# Reading a Binder's Contacts on a GmrSD-Type Domain

Target sequence: MMNLDAVEQAGEQIWQTRKKMNYTTLGLTVAYTVQMLRDGEIYIPEYQGHIVWSDKKRMRLIESVLLGLPISEFFAVKIDEEKWELLDGVQRLTTLDAFLNNDIQLKNLERLSKCNGFRFSDFSALEQGKFESRGTRVVLLLENLRLETRLDLFMGINGLDKQATL
Starting binder: PLRIVRTRRDGDKTIYDFSDGETIIVSPASPDDGADDPDMLRVLVLDESGEPAAVYRMPRSHANIFLSAFR

Folding the sequences together gives this model.
């Protein structure tokens, strides 16, 4: 059983540490998120541009979205009032962009084998609209995040084991 | 925006000074850390006063990815 001083010290630590967590979560759509990328409002850092998914991974993502499965959250940091830097979800976002732009022809889909050979524009207006309106979530990290907080998020997103020793 | 403003070498350590006064020091993970993998790095964060704030262990590829965001 913890004494009152320990409870108060824990509460104070939570409050002080929470003040360093400056973020918000936005609910967008596939179409809107892709448009932000095309307009330069979402920026992909040069170091992430060399990481390219295989066709197999791209097809799995598109198939899962067609099936109505949720899209994993994107993580971005607000650079200024009009620009976000993407921290996580680069390949998901660029795949969605390429598909909406008719740059991807579906192949080797297992669950939706009748969709093989299709590009986005080949689908009915109804299916195109459903795809475009699928929800996306963006965790937006606001200004002045400390390096420790950024690394904590980076480690968690990448499934890396953080060791809590100094 | 937060950027790396200076990169320095000190032996097997690489020191990245950031525009807000924070520092990241990257070095090989030691055998005492349980790491025999030469690609594992120790990543130490110093606050603007030079005091240790956090320490991480991660593959070189991940450290490079993280640091590249600030160049």
């Amino acid at each position: 059983m913890m004494n009152l001083d320990a409870v108060e010290q824990a509460g104070e630590q939570i409050w002080q540490t929470r003040k360093k967590m400056n973020y918000t979560t936005l609910g967008l759509t596939v179409a809107y998120t892709v448009q932000m990328l095309r307009d330069g409002e979402i920026y992909i850092p040069e170091y992430q541009g060399h990481i390219v998914w295989s066709d197999k991974k791209r097809m799995r993502l598109i198939e899962s979205v067609l099936l109505g499965l949720p899209i994993s959250e994107f993580f971005a940091v607000k650079i200024d009032e009009e620009k976000w830097e993407l921290l996580d979800g680069v390949q998901r976002l660029t795949t969605l962009d390429a598909f909406l732009n008719n740059d991807i022809q579906l192949k080797n889909l297992e669950r939706l084998s009748k969709c093989n050979g299709f590009r986005f524009s080949d689908f009915s207006a109804l299916e195109q609209g459903k795809f475009e309106s699928r929800g996306t979530r963006v965790v937006l990290l606001l200004e002045n995040l400390r390096l420790e907080t950024r690394l904590d998020l980076f480690m968690g997103i990448n499934g890396l084991d953080k060791q809590a020793t100094l | 925006p937060l950027r790396i403003v200076r990169t320095r070498r000190d032996g097997d350590k690489t020191i990245y000074d950031f525009s807000d006064g924070e520092t990241i020091i990257v070095s090989p993970a030691s055998p005492d850390d349980g790491a025999d993998d030469p690609d594992m790095l120790r990543v130490l964060v110093l606050d603007e006063s030079g005091e240790p704030a956090a320490v991480y262990r991660m593959p070189r590829s991940h450290a490079n990815i993280f640091l590249s965001a600030f160049r």

The target is a GmrSD restriction endonucleases N-terminal domain-containing protein from Thiotrichales, possibly one domain of a longer chain. The binder is a 71-residue minibinder. Every structure and binding outcome here is computed; none is a laboratory measurement.

The starting binder sits along a target helix that mixes greasy residues (Leu147, Leu151, Phe154, Met155) with charged ones (Glu148, Arg150, Asp152). Arg146 lies just before that helix, and Tyr47, Leu160 and Lys162 are on nearby loops. Each round makes its changes on the reference, the best design so far.

## The central strands

Round 1 puts arginine in place of Glu22, isoleucine in place of Val45 and leucine in place of Met58, all on binder strands. Glu22 forms a salt bridge with target Arg146 and hydrogen-bonds to the backbone of Leu147. Val45 only grazes the helix, and Met58 packs against Met155. Where does this variant stand relative to the reference?

Prediction: far behind it. The model settles on no trustworthy pose, so new contacts can't be read. One likely factor is charge, since Arg22 would face Arg146, but the three changes aren't separated.

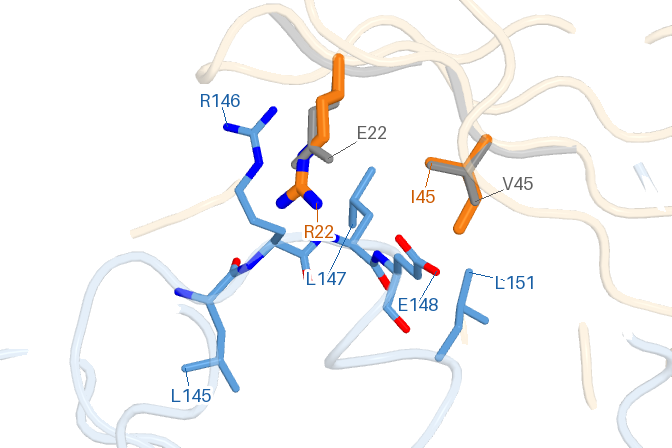
Arginine in place of Glu22 and isoleucine in place of Val45, near target Arg146 and Leu147; old side chains are gray, new ones orange and target residues blue. In every panel, a dashed line is a polar contact in that particular model; the text follows the consensus of the predictions, so the two can differ.

Round 2 tries phenylalanine in place of Tyr56 (strand 5), glutamine in place of Ile65 and tyrosine in place of Phe66 (both on the helix). Tyr56 hydrogen-bonds to Asp152 and the backbone of Glu148, while packing on Leu151, Met155 and Lys162. Ile65 touches Phe154; Phe66 covers Leu147, Arg150, Leu151 and Phe154. Is the variant a tighter or a looser binder?

Prediction: looser. Phe56 still packs but has no hydroxyl, so both hydrogen bonds go. Tyr66 no longer reaches Leu147, while Gln65 keeps Phe154 and adds Tyr47. The lost hydrogen bonds probably matter, though the trio shares the result.

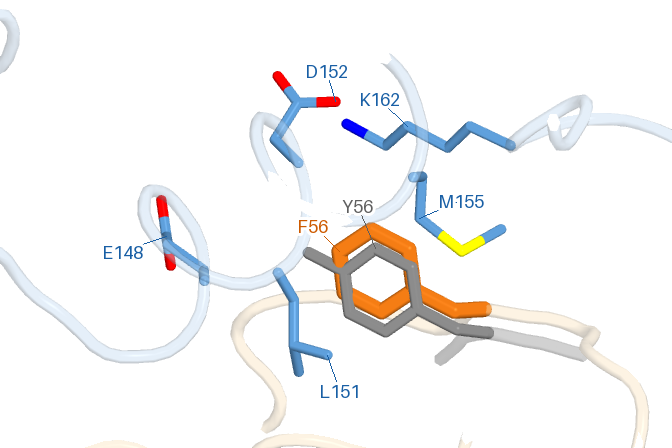
Phenylalanine in place of Tyr56, beside target Glu148, Leu151, Asp152, Met155 and Lys162.

## The C-terminal tail

Round 3 moves to the last three residues: serine in place of Ala69, histidine in place of Phe70 and tryptophan in place of Arg71. Ala69 packs on target Tyr47, Phe70 on Arg150, and Arg71 has no steady partner. Could you order this variant without worrying about losing binding?

Prediction: yes, binding should improve by a large margin, and all three changes carry forward. Trp71 now packs among Phe75, Leu87, Leu141, Leu153, Phe154 and Ile157, and its backbone hydrogen-bonds to Arg150. His70 packs on Ile79 and hydrogen-bonds to Glu85; Ser69 keeps Tyr47. A large aromatic side chain in a greasy pocket is the likeliest main gain, although no variant isolates it.

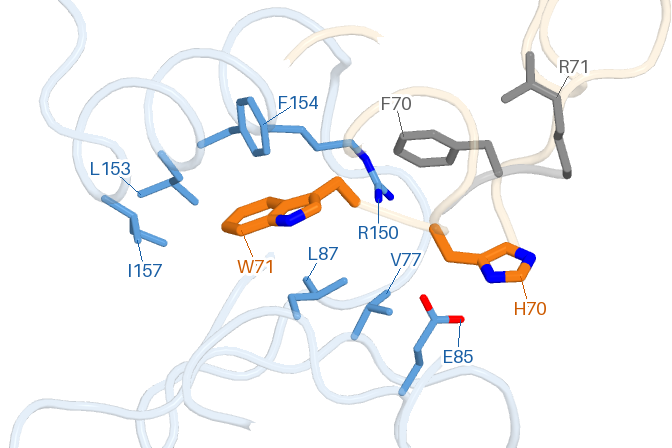
Tryptophan in place of Arg71 and histidine in place of Phe70, near target Glu85, Leu87, Phe154 and Ile157, with the old binder laid onto the new pose.

Round 4 introduces proline in place of Glu48, aspartate in place of His62 and arginine in place of Trp71. On its loop, Glu48 forms a salt bridge with Arg146. His62, on the helix, packs on Phe154, Asn158 and Leu160. Trp71 fills the greasy pocket. Would you expect these changes to destabilise the complex?

Prediction: yes, severely, and the reference stays. No reliable pose emerges. The set removes an acid facing Arg146 and puts charge where Trp71 had greasy surroundings; either could contribute.

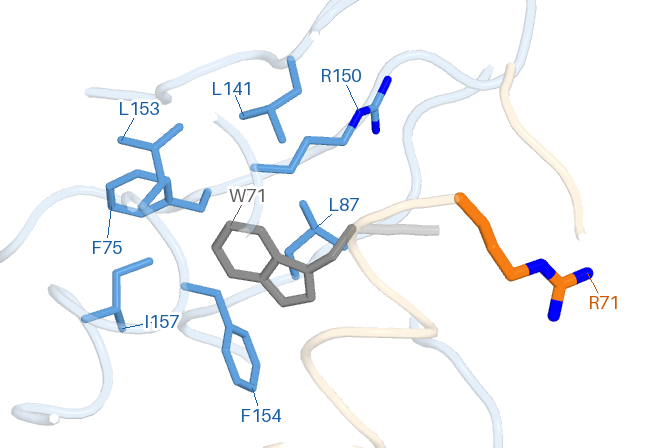
Arginine in place of Trp71, near target Phe75, Leu87, Leu141, Phe154 and Ile157, laid onto the earlier pose.

## Glu22 and its surroundings

Round 5 combines arginine in place of Glu22, tryptophan in place of Phe66 and asparagine in place of Ser69. Glu22 holds Arg146, Phe66 covers the target helix, and Ser69 rests on Tyr47. Is this a favourable set for binding?

Prediction: no, strongly unfavourable. Again the model offers no dependable pose. Reversing the charge opposite Arg146 is a plausible cause, but the bulkier Trp66 can't be ruled out.

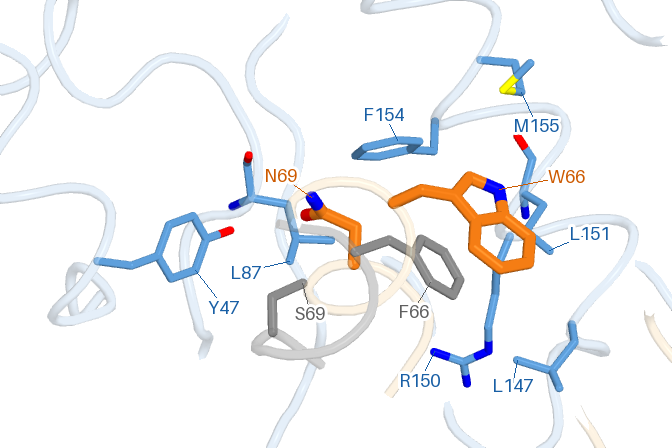
Tryptophan in place of Phe66 and asparagine in place of Ser69, near target Tyr47, Leu147, Leu151 and Phe154, laid onto the earlier pose.

Round 6 places serine at Glu22, leucine at His62 and arginine at Trp71. The old residues contribute the Arg146 salt bridge, packing on Phe154, Asn158 and Leu160, and the filled pocket, respectively. Where does the variant rank against the reference?

Prediction: far behind. Leu62 reproduces all of His62's contacts, but Ser22 merely grazes Leu147 and Arg71 finds no steady partner. Losing the acid and the large aromatic together fits the drop, without showing which costs more.

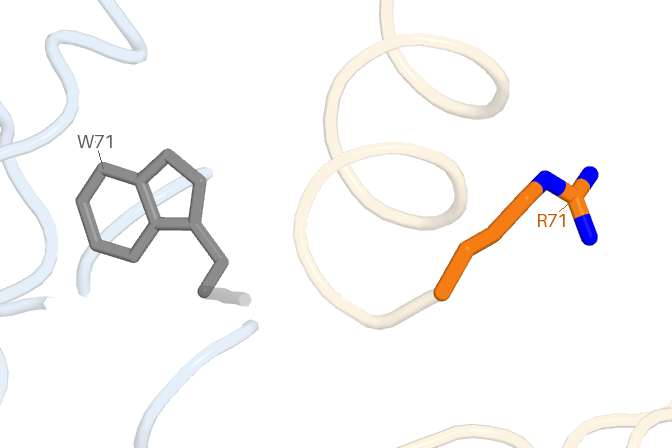
Arginine in place of Trp71, with the old binder laid onto the new pose and no target residue close enough to be drawn.

Round 7 uses methionine in place of Glu22, methionine in place of Leu44 and isoleucine in place of Ala54. Besides Glu22's bonds to Arg146 and Leu147, the old contacts are modest: Leu44 brushes Leu166, and Ala54 packs on Glu148. Tighter or looser?

Prediction: much looser. Met22 still packs on Leu147 but, being uncharged, can't form the salt bridge. Asp20 loses its own salt bridge with Arg146 too, and Ile54 shifts from Glu148 to Lys162. Weaker charge pairing around Arg146 is a reasonable inference.

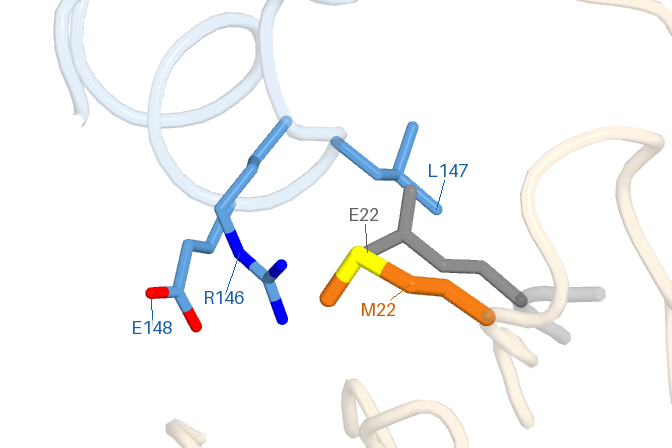
Methionine in place of Glu22, near target Arg146, Leu147 and Glu148.

## The helix face

Round 8 sets valine in place of Ala53 (strand 5), leucine in place of His62 and arginine in place of Ile65. Ala53 barely meets Glu148 and Leu166; His62 packs on Phe154, Asn158 and Leu160; Ile65 packs on Phe154. Can you order this one without fearing a loss?

Prediction: yes, binding should improve, and the trio becomes the reference. Val53 and Leu62 keep the same neighbours. Arg65 still packs on Phe154 and gains a hydrogen bond to Asn158, a likely contributor, though the three changes arrive together.

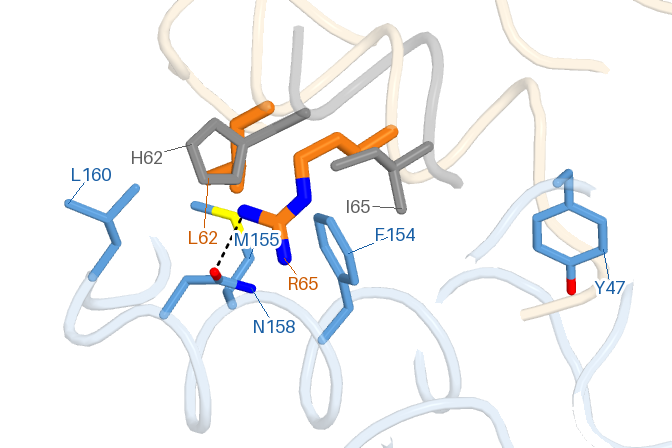
Leucine in place of His62 and arginine in place of Ile65, near target Phe154, Asn158 and Leu160.

Round 9 tests valine in place of Ile24 (strand 3), histidine in place of Val55 (strand 5) and glutamate in place of Leu62. Ile24 packs on Leu147, Val55 on Ala164, and Leu62 on Phe154, Asn158 and Leu160. Does this destabilise the complex?

Prediction: likely yes. The smaller Val24 scarcely reaches Leu147, His55 makes only loose contacts, and Glu62 drops Asn158. Charge among greasy neighbours suits position 62 poorly, but all three sites weaken.

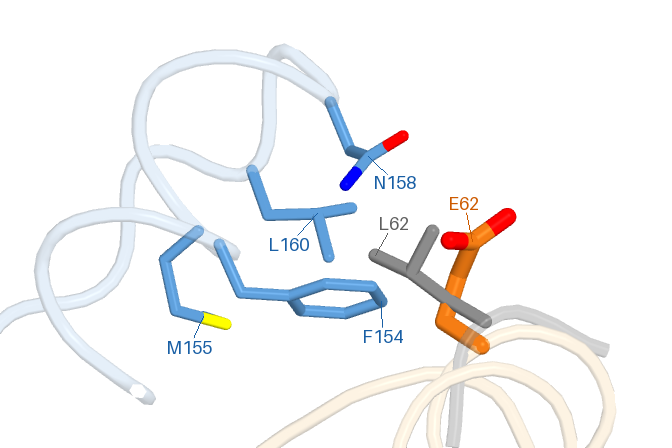
Glutamate in place of Leu62, near target Phe154, Met155, Asn158 and Leu160.

## Tyr56 and its neighbours

Round 10 changes Leu2, on the N-terminal loop, to aspartate, Tyr56 to lysine and Leu62 to histidine. Leu2 packs on Leu147 and Arg150, Tyr56 combines packing with two hydrogen bonds, and Leu62 covers Phe154, Asn158 and Leu160. Is it a favourable combination?

Prediction: no, unfavourable. Lys56 gains a salt bridge with Asp152 but loses the bond to Glu148's backbone. Asp2 makes only faint contacts, while His62 keeps all of Leu62's. The new salt bridge apparently doesn't make up for what the set loses.

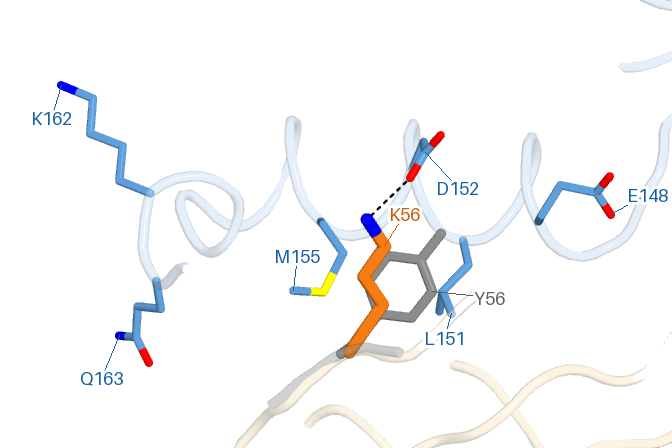
Lysine in place of Tyr56, near target Glu148, Leu151, Asp152 and Met155.

Round 11 brings lysine in place of Glu48, glutamate in place of Tyr56 and asparagine in place of Leu62. The old residues supply a salt bridge with Arg146, the Tyr56 hydrogen bonds and the greasy contact around Phe154. Where does this leave the variant against the reference?

Prediction: far behind. Lys48 places like charge near Arg146. Glu56 keeps its packing but neither hydrogen bond, and Asn62 loses Asn158. Charge repulsion is a plausible part of the loss, shared among three changes.

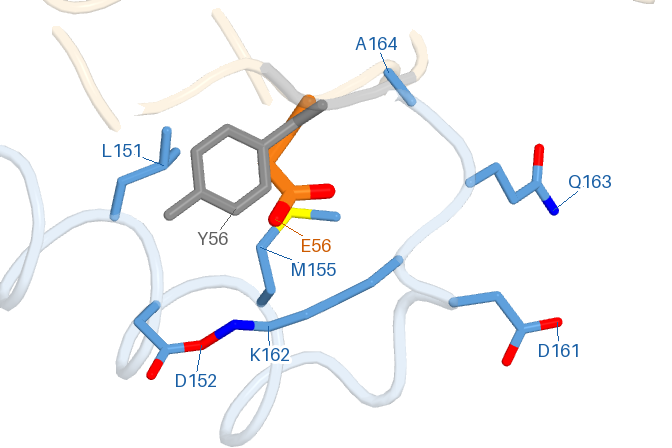
Glutamate in place of Tyr56, near target Leu151, Asp152, Met155 and Lys162.

## The tail revisited

Round 12 has asparagine in place of Leu62, tyrosine in place of His70 and glutamine in place of Trp71. Leu62 packs on the target helix, His70 bonds to Glu85, and Trp71 fills its pocket. Tighter or looser?

Prediction: much looser. Tyr70 leaves Glu85 for Arg150, Gln71 only brushes Tyr47, and Asn62 loses Asn158. A smaller, polar side chain probably can't replace Trp71's greasy contact, though the other changes may add to the loss.

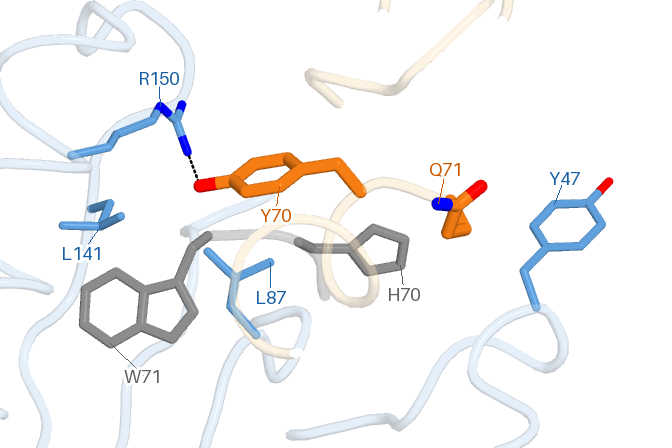
Glutamine in place of Trp71 and tyrosine in place of His70, near target Tyr47, Leu87, Leu141 and Arg150, with the old binder laid onto the new pose.

Round 13 pairs isoleucine in place of Val5 (strand 1) and alanine in place of Ser61 (helix) with tyrosine in place of His70. Val5 and Ser61 have no steady target contact; His70 packs on and hydrogen-bonds to Glu85. Is it safe to order?

Prediction: no, binding likely drops sharply. Tyr70 again swaps Glu85 for Arg150, and Trp71 loses Phe75, despite a new salt bridge from Arg3 to Glu85. Suspicion falls on Tyr70, since the other two sites touch nothing, but it isn't tested alone.

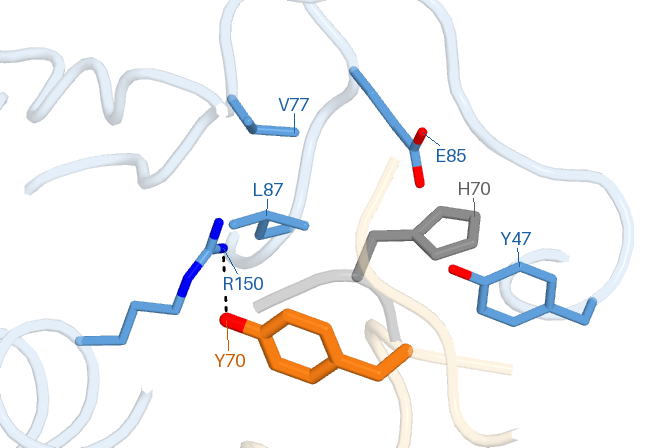
Tyrosine in place of His70, near target Tyr47, Glu85, Leu87 and Arg150.

## Phe66, Tyr56 and the edges

Round 14 sets phenylalanine in place of Tyr56, glutamine in place of Arg65 and histidine in place of Phe66. These replace two hydrogen bonds to the target helix, one to Asn158, and broad aromatic packing. Would the complex suffer?

Prediction: yes, it is likely strongly destabilised. No pose is trustworthy enough to read. Losing Tyr56's hydroxyl and making position 66 more polar are both plausible causes.

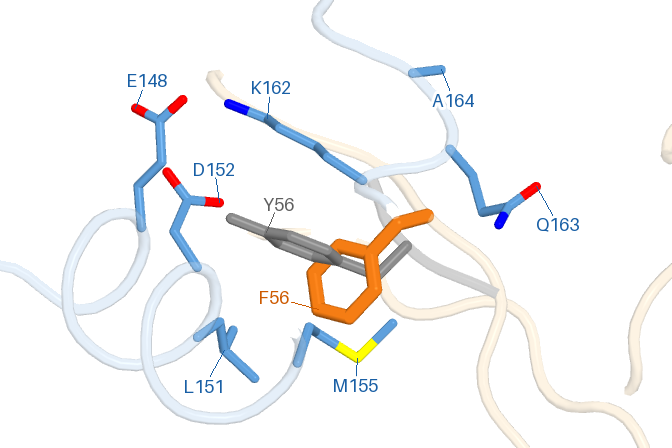
Phenylalanine in place of Tyr56, near target Glu148, Leu151, Asp152 and Met155, laid onto the earlier pose.

Round 15 puts alanine in place of Leu44, isoleucine in place of Pro52 and leucine in place of Phe66. Leu44 grazes Leu166, Pro52 packs on it, and Phe66 spans Leu147, Arg150, Leu151 and Phe154. Favourable?

Prediction: no, markedly unfavourable. Positions 44 and 52 lose their contacts, and Leu66 keeps only Leu151 and Phe154. Leucine is greasy but smaller and not aromatic, which may explain its shorter reach.

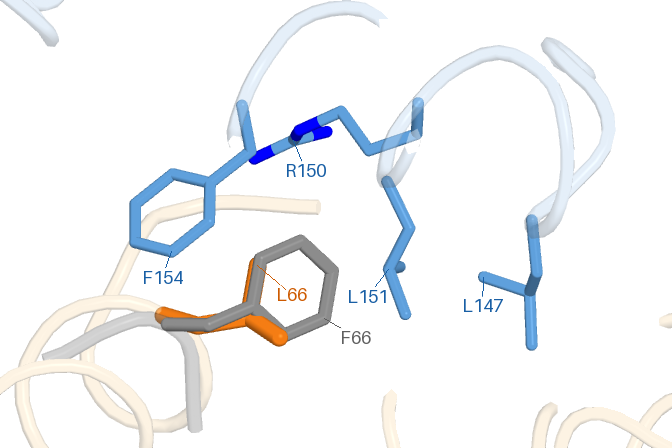
Leucine in place of Phe66, near target Leu147, Arg150, Leu151 and Phe154.

Round 16 offers tryptophan in place of Tyr56, glycine in place of Leu62 and lysine in place of Ser69. The old residues provide hydrogen bonds plus packing, greasy contact, and a touch on Tyr47. How does it compare with the reference?

Prediction: far behind. Trp56 packs widely but makes neither hydrogen bond, Gly62 has no side chain to cover Phe154, and Lys69 moves to Leu87. His70 also loses Glu85. Packing alone seems not to replace Tyr56, though Gly62 may matter as much.

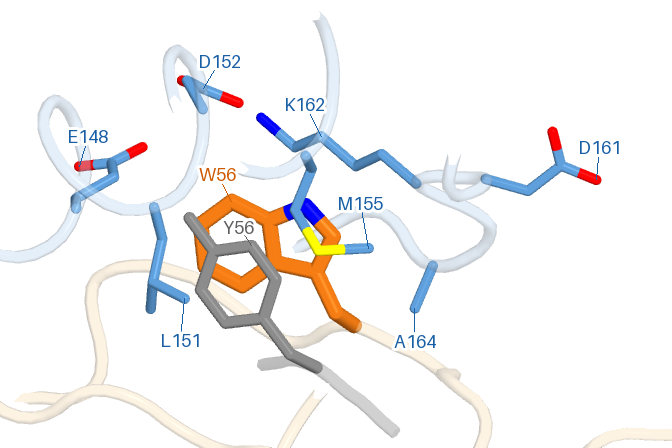
Tryptophan in place of Tyr56, near target Glu148, Leu151, Asp152, Met155 and Lys162.

Round 17 uses aspartate in place of Leu2, tyrosine in place of Thr23 and asparagine in place of Arg57. Leu2 packs on Leu147 and Arg150, Thr23 skims Leu147, and Arg57 packs on and hydrogen-bonds to Gln163. Tighter or looser?

Prediction: much looser. With no dependable pose, the contacts can't explain why. Swapping greasy Leu2 for a charged residue is one candidate among three.

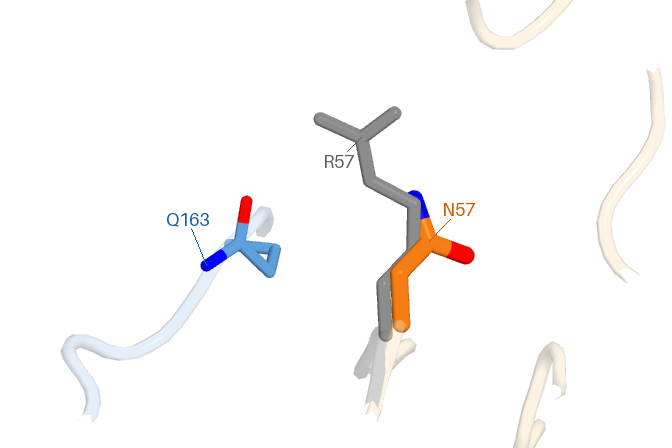
Asparagine in place of Arg57, near target Gln163, laid onto the earlier pose.

## What this target wants from a binder

The best design overall is the round 8 variant, predicted to bind far better than the start. It carries Val53, Leu62, Arg65, Ser69, His70 and Trp71.

Final binder: PLRIVRTRRDGDKTIYDFSDGETIIVSPASPDDGADDPDMLRVLVLDESGEPVAVYRMPRSLANRFLSSHW

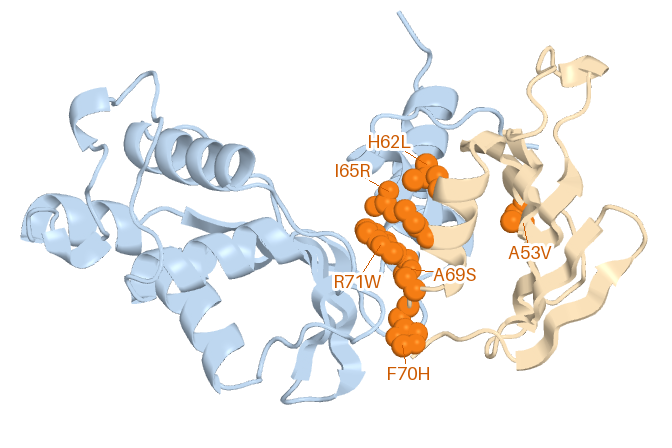
The whole final complex, with the target pale blue, the binder pale orange and the side chains that differ from the start as orange spheres.

The predictions favor a large aromatic at position 71, set among Phe75, Leu87, Leu141 and Phe154; arginine and glutamine there appear only in groups that fall far behind. Histidine suits position 70 beside Glu85, whereas tyrosine turns to Arg150. Near Arg146, they favor keeping acids at 22 and 48 and avoiding positive charge.

Position 56 seems to need tyrosine's mix of packing and hydrogen bonding: phenylalanine, tryptophan, lysine and glutamate all sit in losing groups. Phenylalanine at 66 looks similarly hard to replace. Leucine fits 62, while glutamate, asparagine and glycine lose contacts there; histidine keeps them, so its cost is unclear. Arginine at 65 adds a bond to Asn158, and a greasy residue at 2 looks safer than aspartate.

Nearly all these lessons come from changes made together, so they are best treated as leads to test one at a time.